# Mutating a minibinder against a Rhodobium globin-sensor protein

The target is a globin-sensor domain-containing protein from Rhodobium.

Target sequence: MTSHLQKTDHRTAEACAFIRLEREDTANGRIIWSLLEHRMDAILDVCFSRITQNGTADMDNDRTVDFFLWQVDHWRRLFTGAMDEAYAAGIRRTGVAHNLSGVDLRWYTVVYTTIANEIVKVIAMAFEGDGRKIAALVGTLSRHIAVDSQMTLSAYNAHLVD

Starting binder: MSELIEEIEIRRDSSGDLPAARIPITLMSEGFVVVHFKDLERDRSVSIALYRKGDRIFIKSSRDVPVGEYREVFKEKIEKARRIVESQ

Modelled complex:
């Protein structure tokens, strides 16, 4: 397979088109953030426990705090903002900075899995008895994570090939 | 597991500089303390962390958010957060 990572800004449009983000995903994203914003500390604490427990992290407190602060801000912007050129530029800058500072790519995998699982639980509890609403919000969640992870991993890996 | 250590209700004063809010102080299992709040006047979400590195305690904030803008609100919280971090 030939890699054509020439420009990452068009990758956001490709990812959105391939994943088929819908107009209602924007409104649903804001609902998800309203449920999530008061739980981010607990969710990220679980993430850090899993990173540490697996012995895959060489983290000092500076890196842990930087990653934490970035994650809180990133998830807020993802669910409440637009996936536009500003989003793509931010991913590229952050991916380079994280690679240079030694952030392990596996941390992203742990964060995505952990956050997705916790958000599903929160959605299910908040809308108990409304399976149609739960399914719609979980669908929005899944599509946002698919686009974000594709962009984030592409940005991180593009730096490595240089 | 993260712990909610304290919530402080901040009332909007007559000047209207800060909104009324509950501001939690949370101790993370990794030993650092975080404070989150929303500045409604600036439409800005703020996160501040205090953590130990060596013998010193450092303060970091969300990018482009200077801690000094919230100095009076944070003075008591910063001292409490510092003591919590020092005990870890």
């Amino acid at each position: 397979m030939t890699s054509h990572l020439q420009k990452t800004d068009h990758r956001t449009a490709e990812a959105c088109a391939f994943i088929r983000l819908e107009r209602e995903d924007t409104a649903n994203g804001r609902i998800i953030w309203s449920l999530l914003e008061h739980r981010m500390d607990a969710i990220l604490d679980v993430c850090f426990s899993r990173i540490t427990q697996n012995g895959t992290a060489d983290m000092d407190n500076d890196r842990t705090v930087d990653f934490f602060l970035w994650q809180v801000d990133h998830w807020r912007r993802l669910f409440t903002g637009a996936m536009d050129e500003a989003y793509a530029a931010g991913i590229r800058r952050t991916g380079v900075a994280h690679n240079l500072s030694g952030v392990d790519l596996r941390w992203y995998t742990v964060v995505y899995t952990t956050i997705a699982n916790e958000i599903v639980k929160v959605i299910a509890m908040a809308f108990e008895g409304d399976g149609r609403k739960i399914a719609a919000l979980v669908g929005t969640l899944s599509r946002h994570i698919a686009v974000d992870s594709q962009m984030t991993l592409s940005a991180y890996n593009a730096h490595l090939v240089d | 597991m993260s712990e909610l250590i304290e919530e402080i209700e901040i009332r909007r004063d007559s000047s209207g500089d800060l909104p009324a809010a509950r501001i939690p102080i949370t101790l993370m299992s990794e030993g650092f303390v975080v404070v989150h709040f929303k500045d409604l006047e600036r439409d800005r979400s703020v996160s501040i962390a205090l953590y130990r590195k060596g013998d010193r305690i450092f303060i970091k904030s969300s990018r482009d958010v200077p801690v000094g803008e919230y100095r009076e609100v944070f003075k008591e919280k910063i001292e409490k957060a510092r003591r919590i971090v020092e005990s870890q």

Every structure and binding effect described here is computed, not measured.

## p.Met28His

Problem: Is complex formation favoured or disfavoured by p.Met28His?

Solution: Strongly disfavoured, the prediction says. On the binder's second strand, Met28 rests against target Asp41, Asp45 and Phe68. Histidine keeps these neighbours and hydrogen-bonds to Asp41, but the binder shifts and its Thr26 loses hold of that aspartate. Flexible methionine probably fits better than a polar ring.

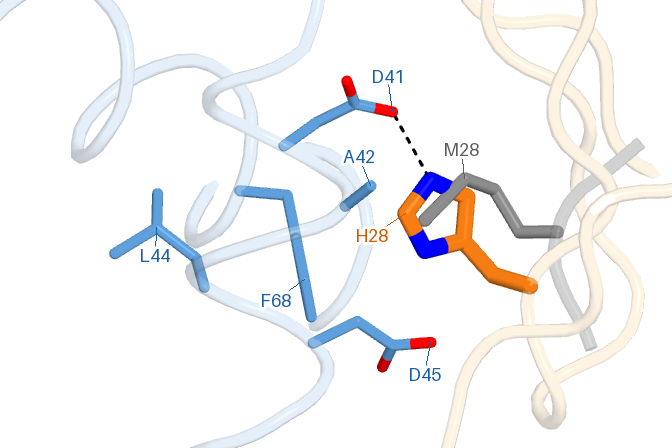
p.Met28His near target Asp41, Asp45 and Phe68, with the old side chain gray, the new one orange and target residues blue. These views use one predicted model apiece and draw its polar contacts as dashes; the text goes by what most predictions agree on, which may be fewer bonds.

## p.Arg52Lys/p.Lys53Glu/p.Ser61Trp

Problem: Does this mutant weaken or strengthen association with the target?

Solution: It greatly weakens predicted association, leaving no reliable binding arrangement. Originally, binder Arg52 hydrogen-bonds through its backbone to target Asn61, Lys53 forms a salt bridge with target Asp62, and Ser61 grazes target Leu69. Placing glutamate beside Asp62 is a plausible culprit, though it is not tested alone.

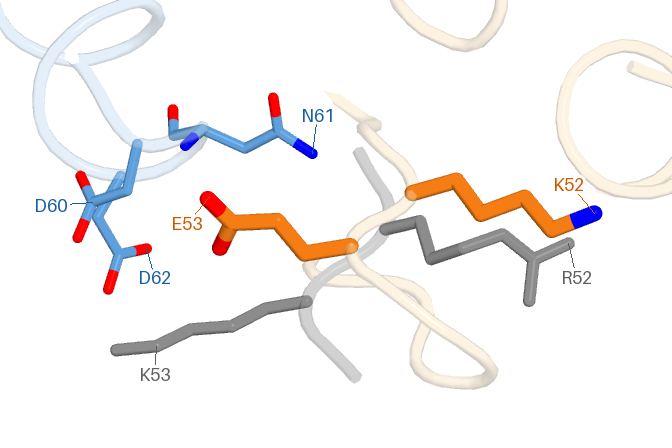
p.Lys53Glu and p.Arg52Lys laid onto the earlier pose, beside target Asp60, Asn61 and Asp62.

## p.Met28Ile/p.Glu30Tyr/p.Arg52Leu

Problem: Do these mutations give better affinity than the best design so far?

Solution: No, predicted affinity is much poorer. Before the change, binder Met28 touches target Asp41, Asp45 and Phe68, loop residue Glu30 meets target Phe48 and Thr64, and Arg52 bonds to target Asn61. The mutant cannot be placed with confidence, so contacts do not reveal which mutation matters most.

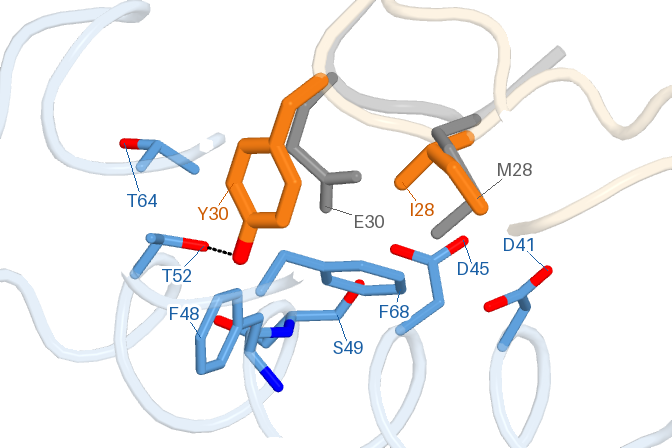
p.Glu30Tyr and p.Met28Ile near target Asp41, Asp45, Phe48 and Phe68.

## p.Met28Val

Problem: Does p.Met28Val favour or disfavour the complex?

Solution: It heavily disfavours the modelled complex, and no dependable pose emerges. Short, branched valine may be unable to span target Asp41, Asp45 and Phe68. Together with the histidine and isoleucine mutants, this suggests that the position suits a long, unbranched side chain.

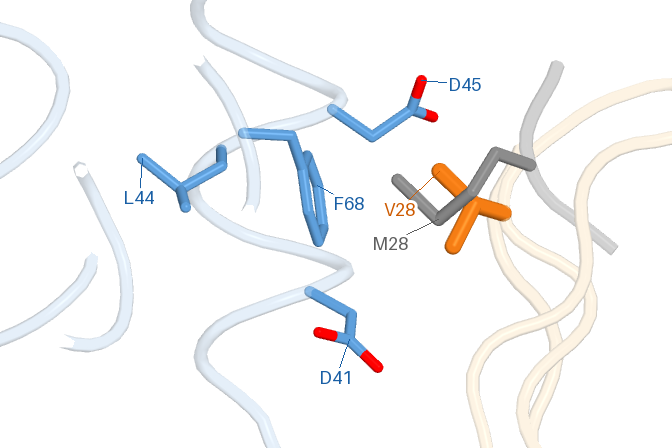
p.Met28Val beside target Asp41, Leu44, Asp45 and Phe68.

## p.Lys60Glu

Problem: Is association weaker or stronger with p.Lys60Glu?

Solution: Far weaker, as computed, with the binder's placement uncertain. Lys60, on the binder's fifth strand, forms salt bridges with target Asp62 and Asp66 and leans on Val65. Glutamate presumably turns attraction to this acidic patch into repulsion.

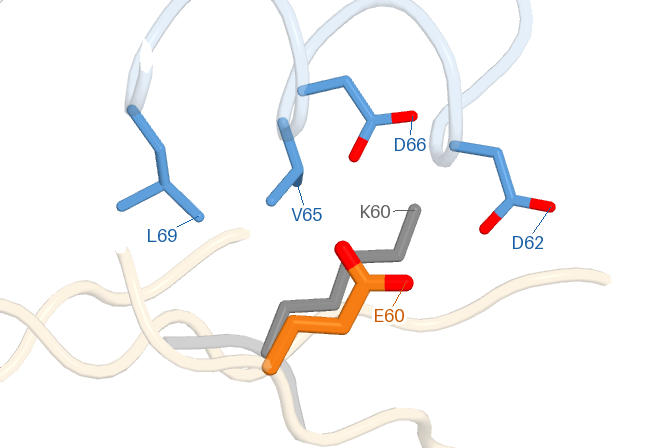
p.Lys60Glu laid onto the earlier pose, near target Asp62, Val65 and Asp66.

## p.Glu30Gln

Problem: Does p.Glu30Gln improve on the affinity of the best design so far?

Solution: Yes, predicted affinity is better. Binder Glu30 lies against target Phe48 and Thr64, but holds a negative charge near target Asp45. Glutamine, similar in shape but neutral, preserves the packing and likely relieves the repulsion. The mutation is carried forward.

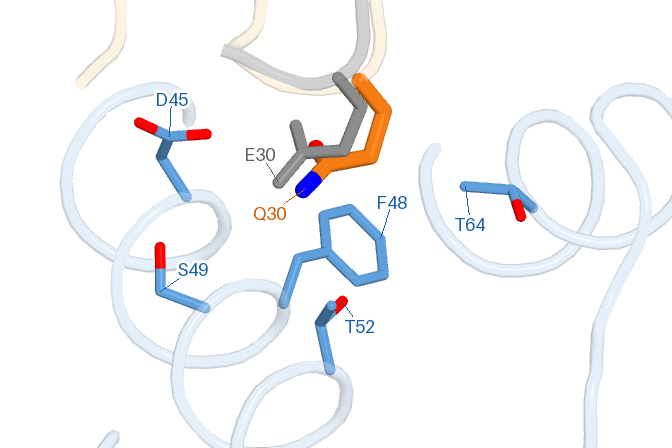
p.Glu30Gln among target Asp45, Phe48, Thr52 and Thr64.

## p.His36Tyr

Problem: Is complex formation helped or hindered by p.His36Tyr?

Solution: Hindered, according to the prediction. His36, on the binder's third strand, hydrogen-bonds to target Asp41 and touches Phe68 and Val72. Tyrosine instead lies against target Glu37 and His38, and binder Met1 loses its backbone bond to target Asp45. Vacating histidine's patch may cost more than the new contacts repay.

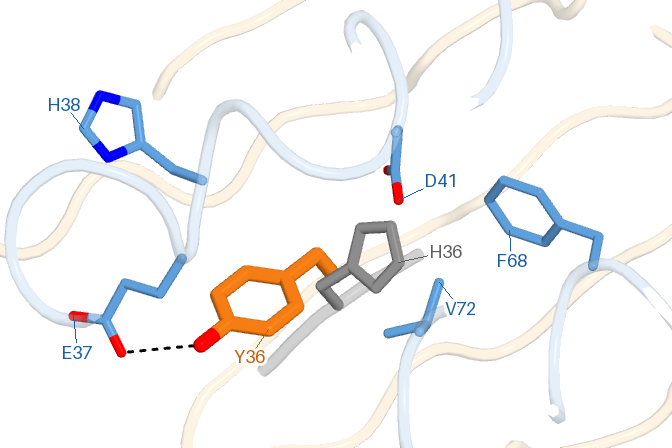
p.His36Tyr with target Glu37, His38, Asp41, Phe68 and Val72.

## p.Ser2Phe/p.His36Phe/p.Tyr51His

Problem: Does this combination loosen or tighten the association?

Solution: It is expected to loosen it severely, and no trustworthy pose remains. Binder Ser2, His36 and Tyr51 previously hydrogen-bond to target Asp45, Asp41 and Asp62 respectively, Ser2 through its backbone. Phenylalanine cannot replace the His36 bond, and histidine lacks tyrosine's reach, so several losses may add up.

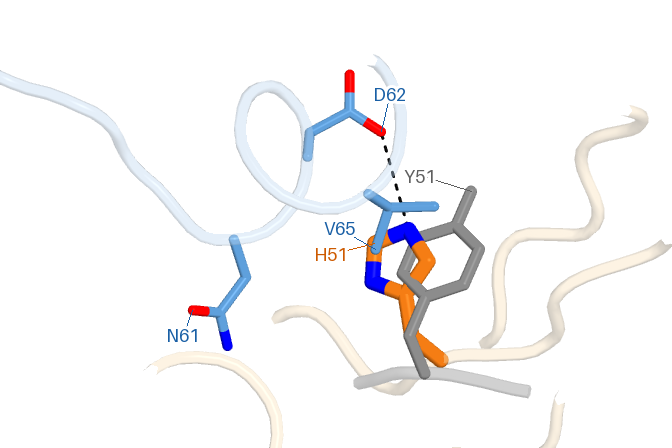
p.Tyr51His beside target Asn61, Asp62 and Val65.

## p.Ser62Asp

Problem: Does p.Ser62Asp give higher affinity than the best design so far?

Solution: No, computed affinity is far lower. Ser62, in a binder loop, has no lasting target contact, and aspartate only brushes target Leu69. Elsewhere, binder Ser29 gains a hydrogen bond to target Ser49, while Met1 loses its bond to target Asp45 and His36 leaves target Phe68. These changes do not clearly explain so large a drop.

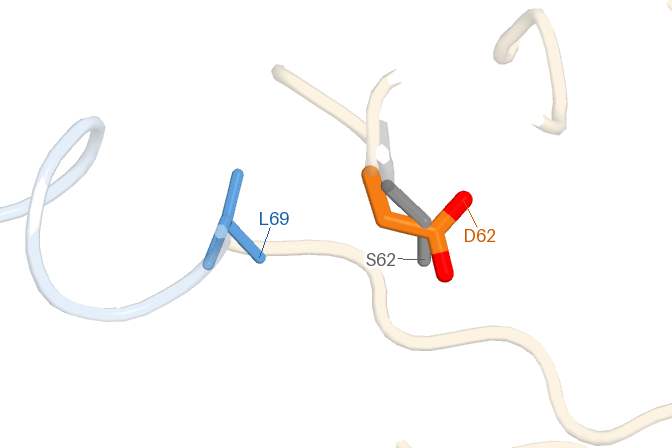
p.Ser62Asp near target Leu69.

## p.Arg52Lys

Problem: Is complex formation favoured or disfavoured by p.Arg52Lys alone?

Solution: Neither; predicted formation is about the same. This fourth-strand residue bonds to target Asn61 through its backbone, which lysine does too. That points to p.Lys53Glu, p.Ser61Trp or both as the trouble in the earlier triple mutant. The design keeps Arg52.

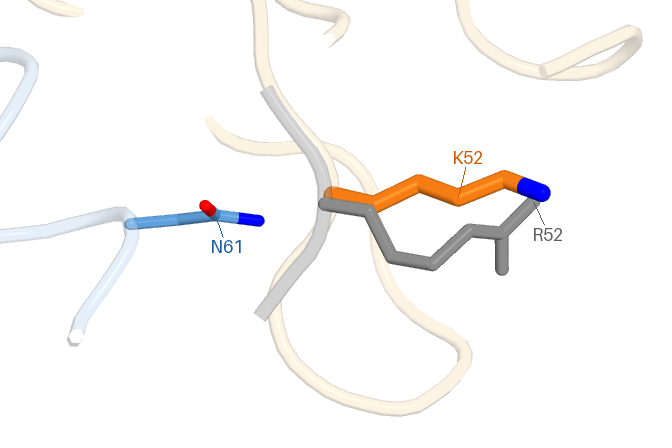
p.Arg52Lys beside target Asn61.

## p.Gln30Phe/p.Phe32Lys/p.Arg63Val

Problem: Does this mutant weaken or strengthen the association?

Solution: It sharply weakens modelled association, with no convincing placement. Binder Gln30 and Phe32 previously share target Phe48 and Thr64, and Phe32 also covers Val65 and Phe68. Lysine probably suits this largely nonpolar surface poorly. Removing binder Arg63, whose charge sits near target Arg93, does not rescue the combination.

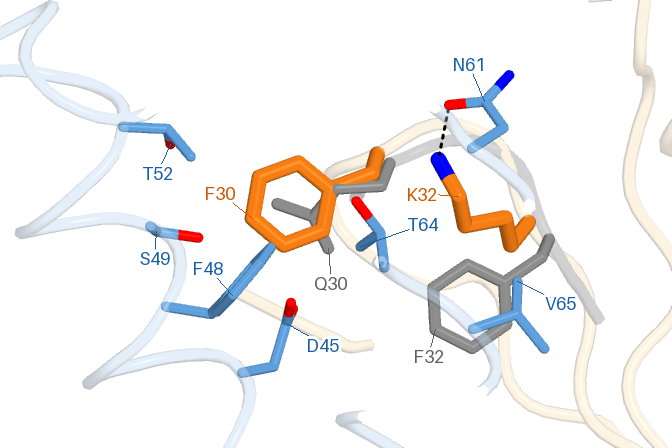
p.Gln30Phe and p.Phe32Lys near target Phe48, Thr64 and Val65.

## p.Phe32Leu/p.Ala49Ile/p.Tyr51Arg

Problem: Does this trio offer better affinity than the best design so far?

Solution: No, expected affinity is much worse, and the pose is unresolved. The mutations shrink binder Phe32 over target Phe48 and Phe68, enlarge Ala49 against target Leu69, and remove the Tyr51 ring from target Asn61, Asp62 and Val65. Any of these could spoil the fit between the binder's strands and the target's helices.

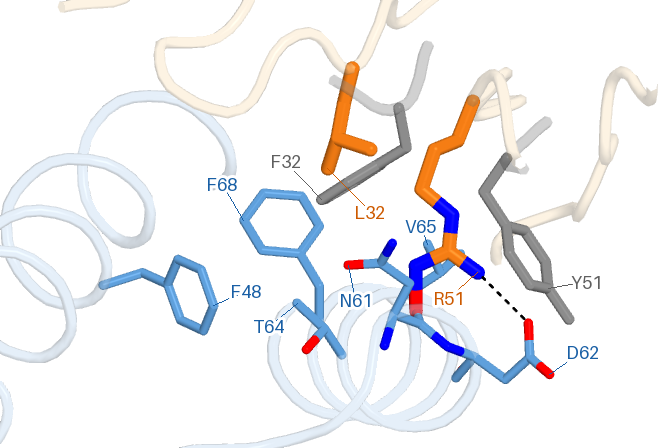
p.Tyr51Arg and p.Phe32Leu with target Phe48, Asp62, Val65 and Phe68.

## p.Val34Ile/p.Tyr51Asp/p.Arg52Glu

Problem: Do these mutations favour or disfavour complex formation?

Solution: They strongly disfavour it in the prediction, which settles on no credible arrangement. Beforehand, binder Val34 touches target Phe68, while Tyr51 and Arg52 bond to target Asp62 and Asn61. New negative charges near target Asp60 and Asp62 are a likely liability, though isoleucine's part cannot be separated.

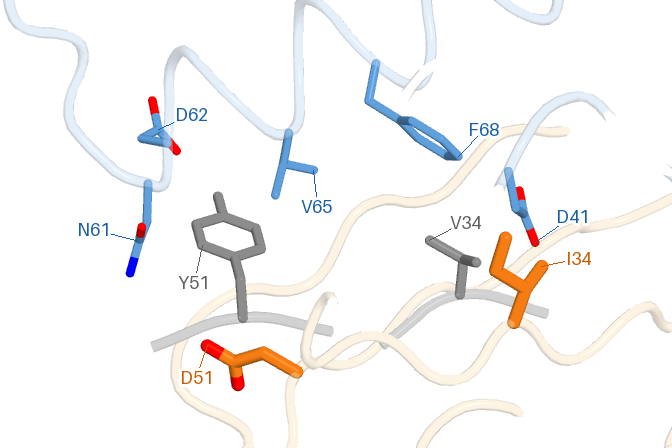
p.Val34Ile and p.Tyr51Asp laid onto the earlier pose, near target Asp62, Val65 and Phe68.

## p.Gln30Val/p.Phe32Trp/p.Val34Tyr

Problem: Is association weaker or stronger in this mutant?

Solution: Much weaker, as modelled. Binder Val30 only skims the surface that glutamine rests on, and Trp32 retains target Val65 and Phe68 but loses Phe48 and Thr64. Tyr34 keeps target Phe68 and adds Asp41, while binder His36 loses both. The larger rings may crowd out useful contacts, despite a new bond from binder Ser29 to target Ser49.

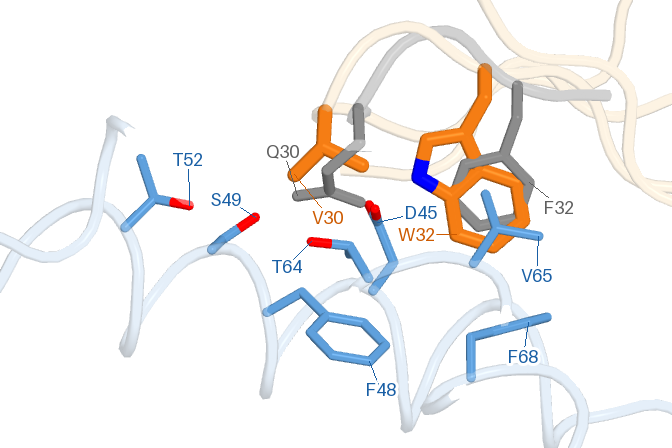
p.Phe32Trp and p.Gln30Val among target Phe48, Thr64, Val65 and Phe68.

## p.Val35Ile/p.His36Tyr/p.Ser47Tyr

Problem: Does this mutant have better affinity than the best design so far?

Solution: Yes, predicted affinity improves, and all three mutations are kept. On the binder's fourth strand, Ser47 hardly reaches target Leu69 and Val72. Tyr47 nestles against target Met40, Asp41, Phe68 and Val72 and hydrogen-bonds to the backbones of Glu37 and Met40. Binder Tyr36 again moves to target Glu37 and His38, while position 35 makes no steady target contact before or after.

Binder Gln30 and Ser45 also gain hydrogen bonds to target Thr52 and Glu37, though Met1 lets go of target Asp45 and Ala49 of target Leu69. Since p.His36Tyr alone fares worse, Tyr47 plausibly compensates by filling the patch that histidine vacates, but no mutant isolates it.

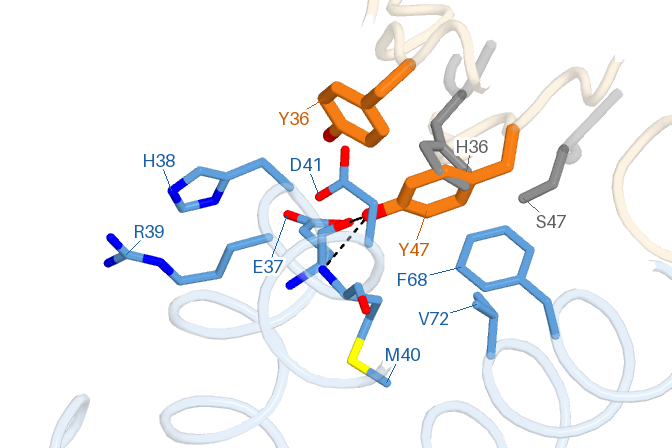
p.Ser47Tyr and p.His36Tyr with target Glu37, His38, Met40, Asp41, Phe68 and Val72.

## What the predictions favour

The best design overall carries p.Glu30Gln/p.Val35Ile/p.His36Tyr/p.Ser47Tyr. It is predicted to bind better than the starting design, with a confidently modelled interface.

Final binder: MSELIEEIEIRRDSSGDLPAARIPITLMSQGFVVIYFKDLERDRSVYIALYRKGDRIFIKSSRDVPVGEYREVFKEKIEKARRIVESQ

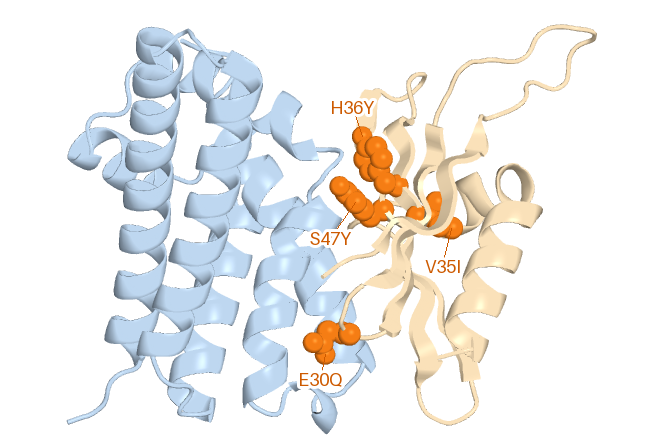
The final complex, with the target pale blue, the binder pale orange and side chains that differ from the start as orange spheres.

The predictions favour close-fitting nonpolar side chains over target Phe48, Val65 and Phe68: flexible methionine at binder position 28, phenylalanine at 32 and compact valine at 34. Beside target Asp45, position 30 does better with neutral glutamine than with glutamate. The patch around target Asp41, Phe68 and Val72 appears to need a ring that can also hydrogen-bond, supplied by binder His36 or by Tyr47 accompanied by Tyr36.

Opposite target Asp60, Asp62 and Asp66, the favoured designs keep binder Lys53 and Lys60 for salt bridges and Tyr51 for packing and a hydrogen bond. Position 52 works through its backbone and accepts arginine or lysine. The predictions argue against adding negative charge near these aspartates, putting histidine or a branched residue at 28, and uncovering the Asp41 patch. With less certainty, since the mutations came in groups, they also discourage a charge at 32 and bulkier rings at 32 and 34.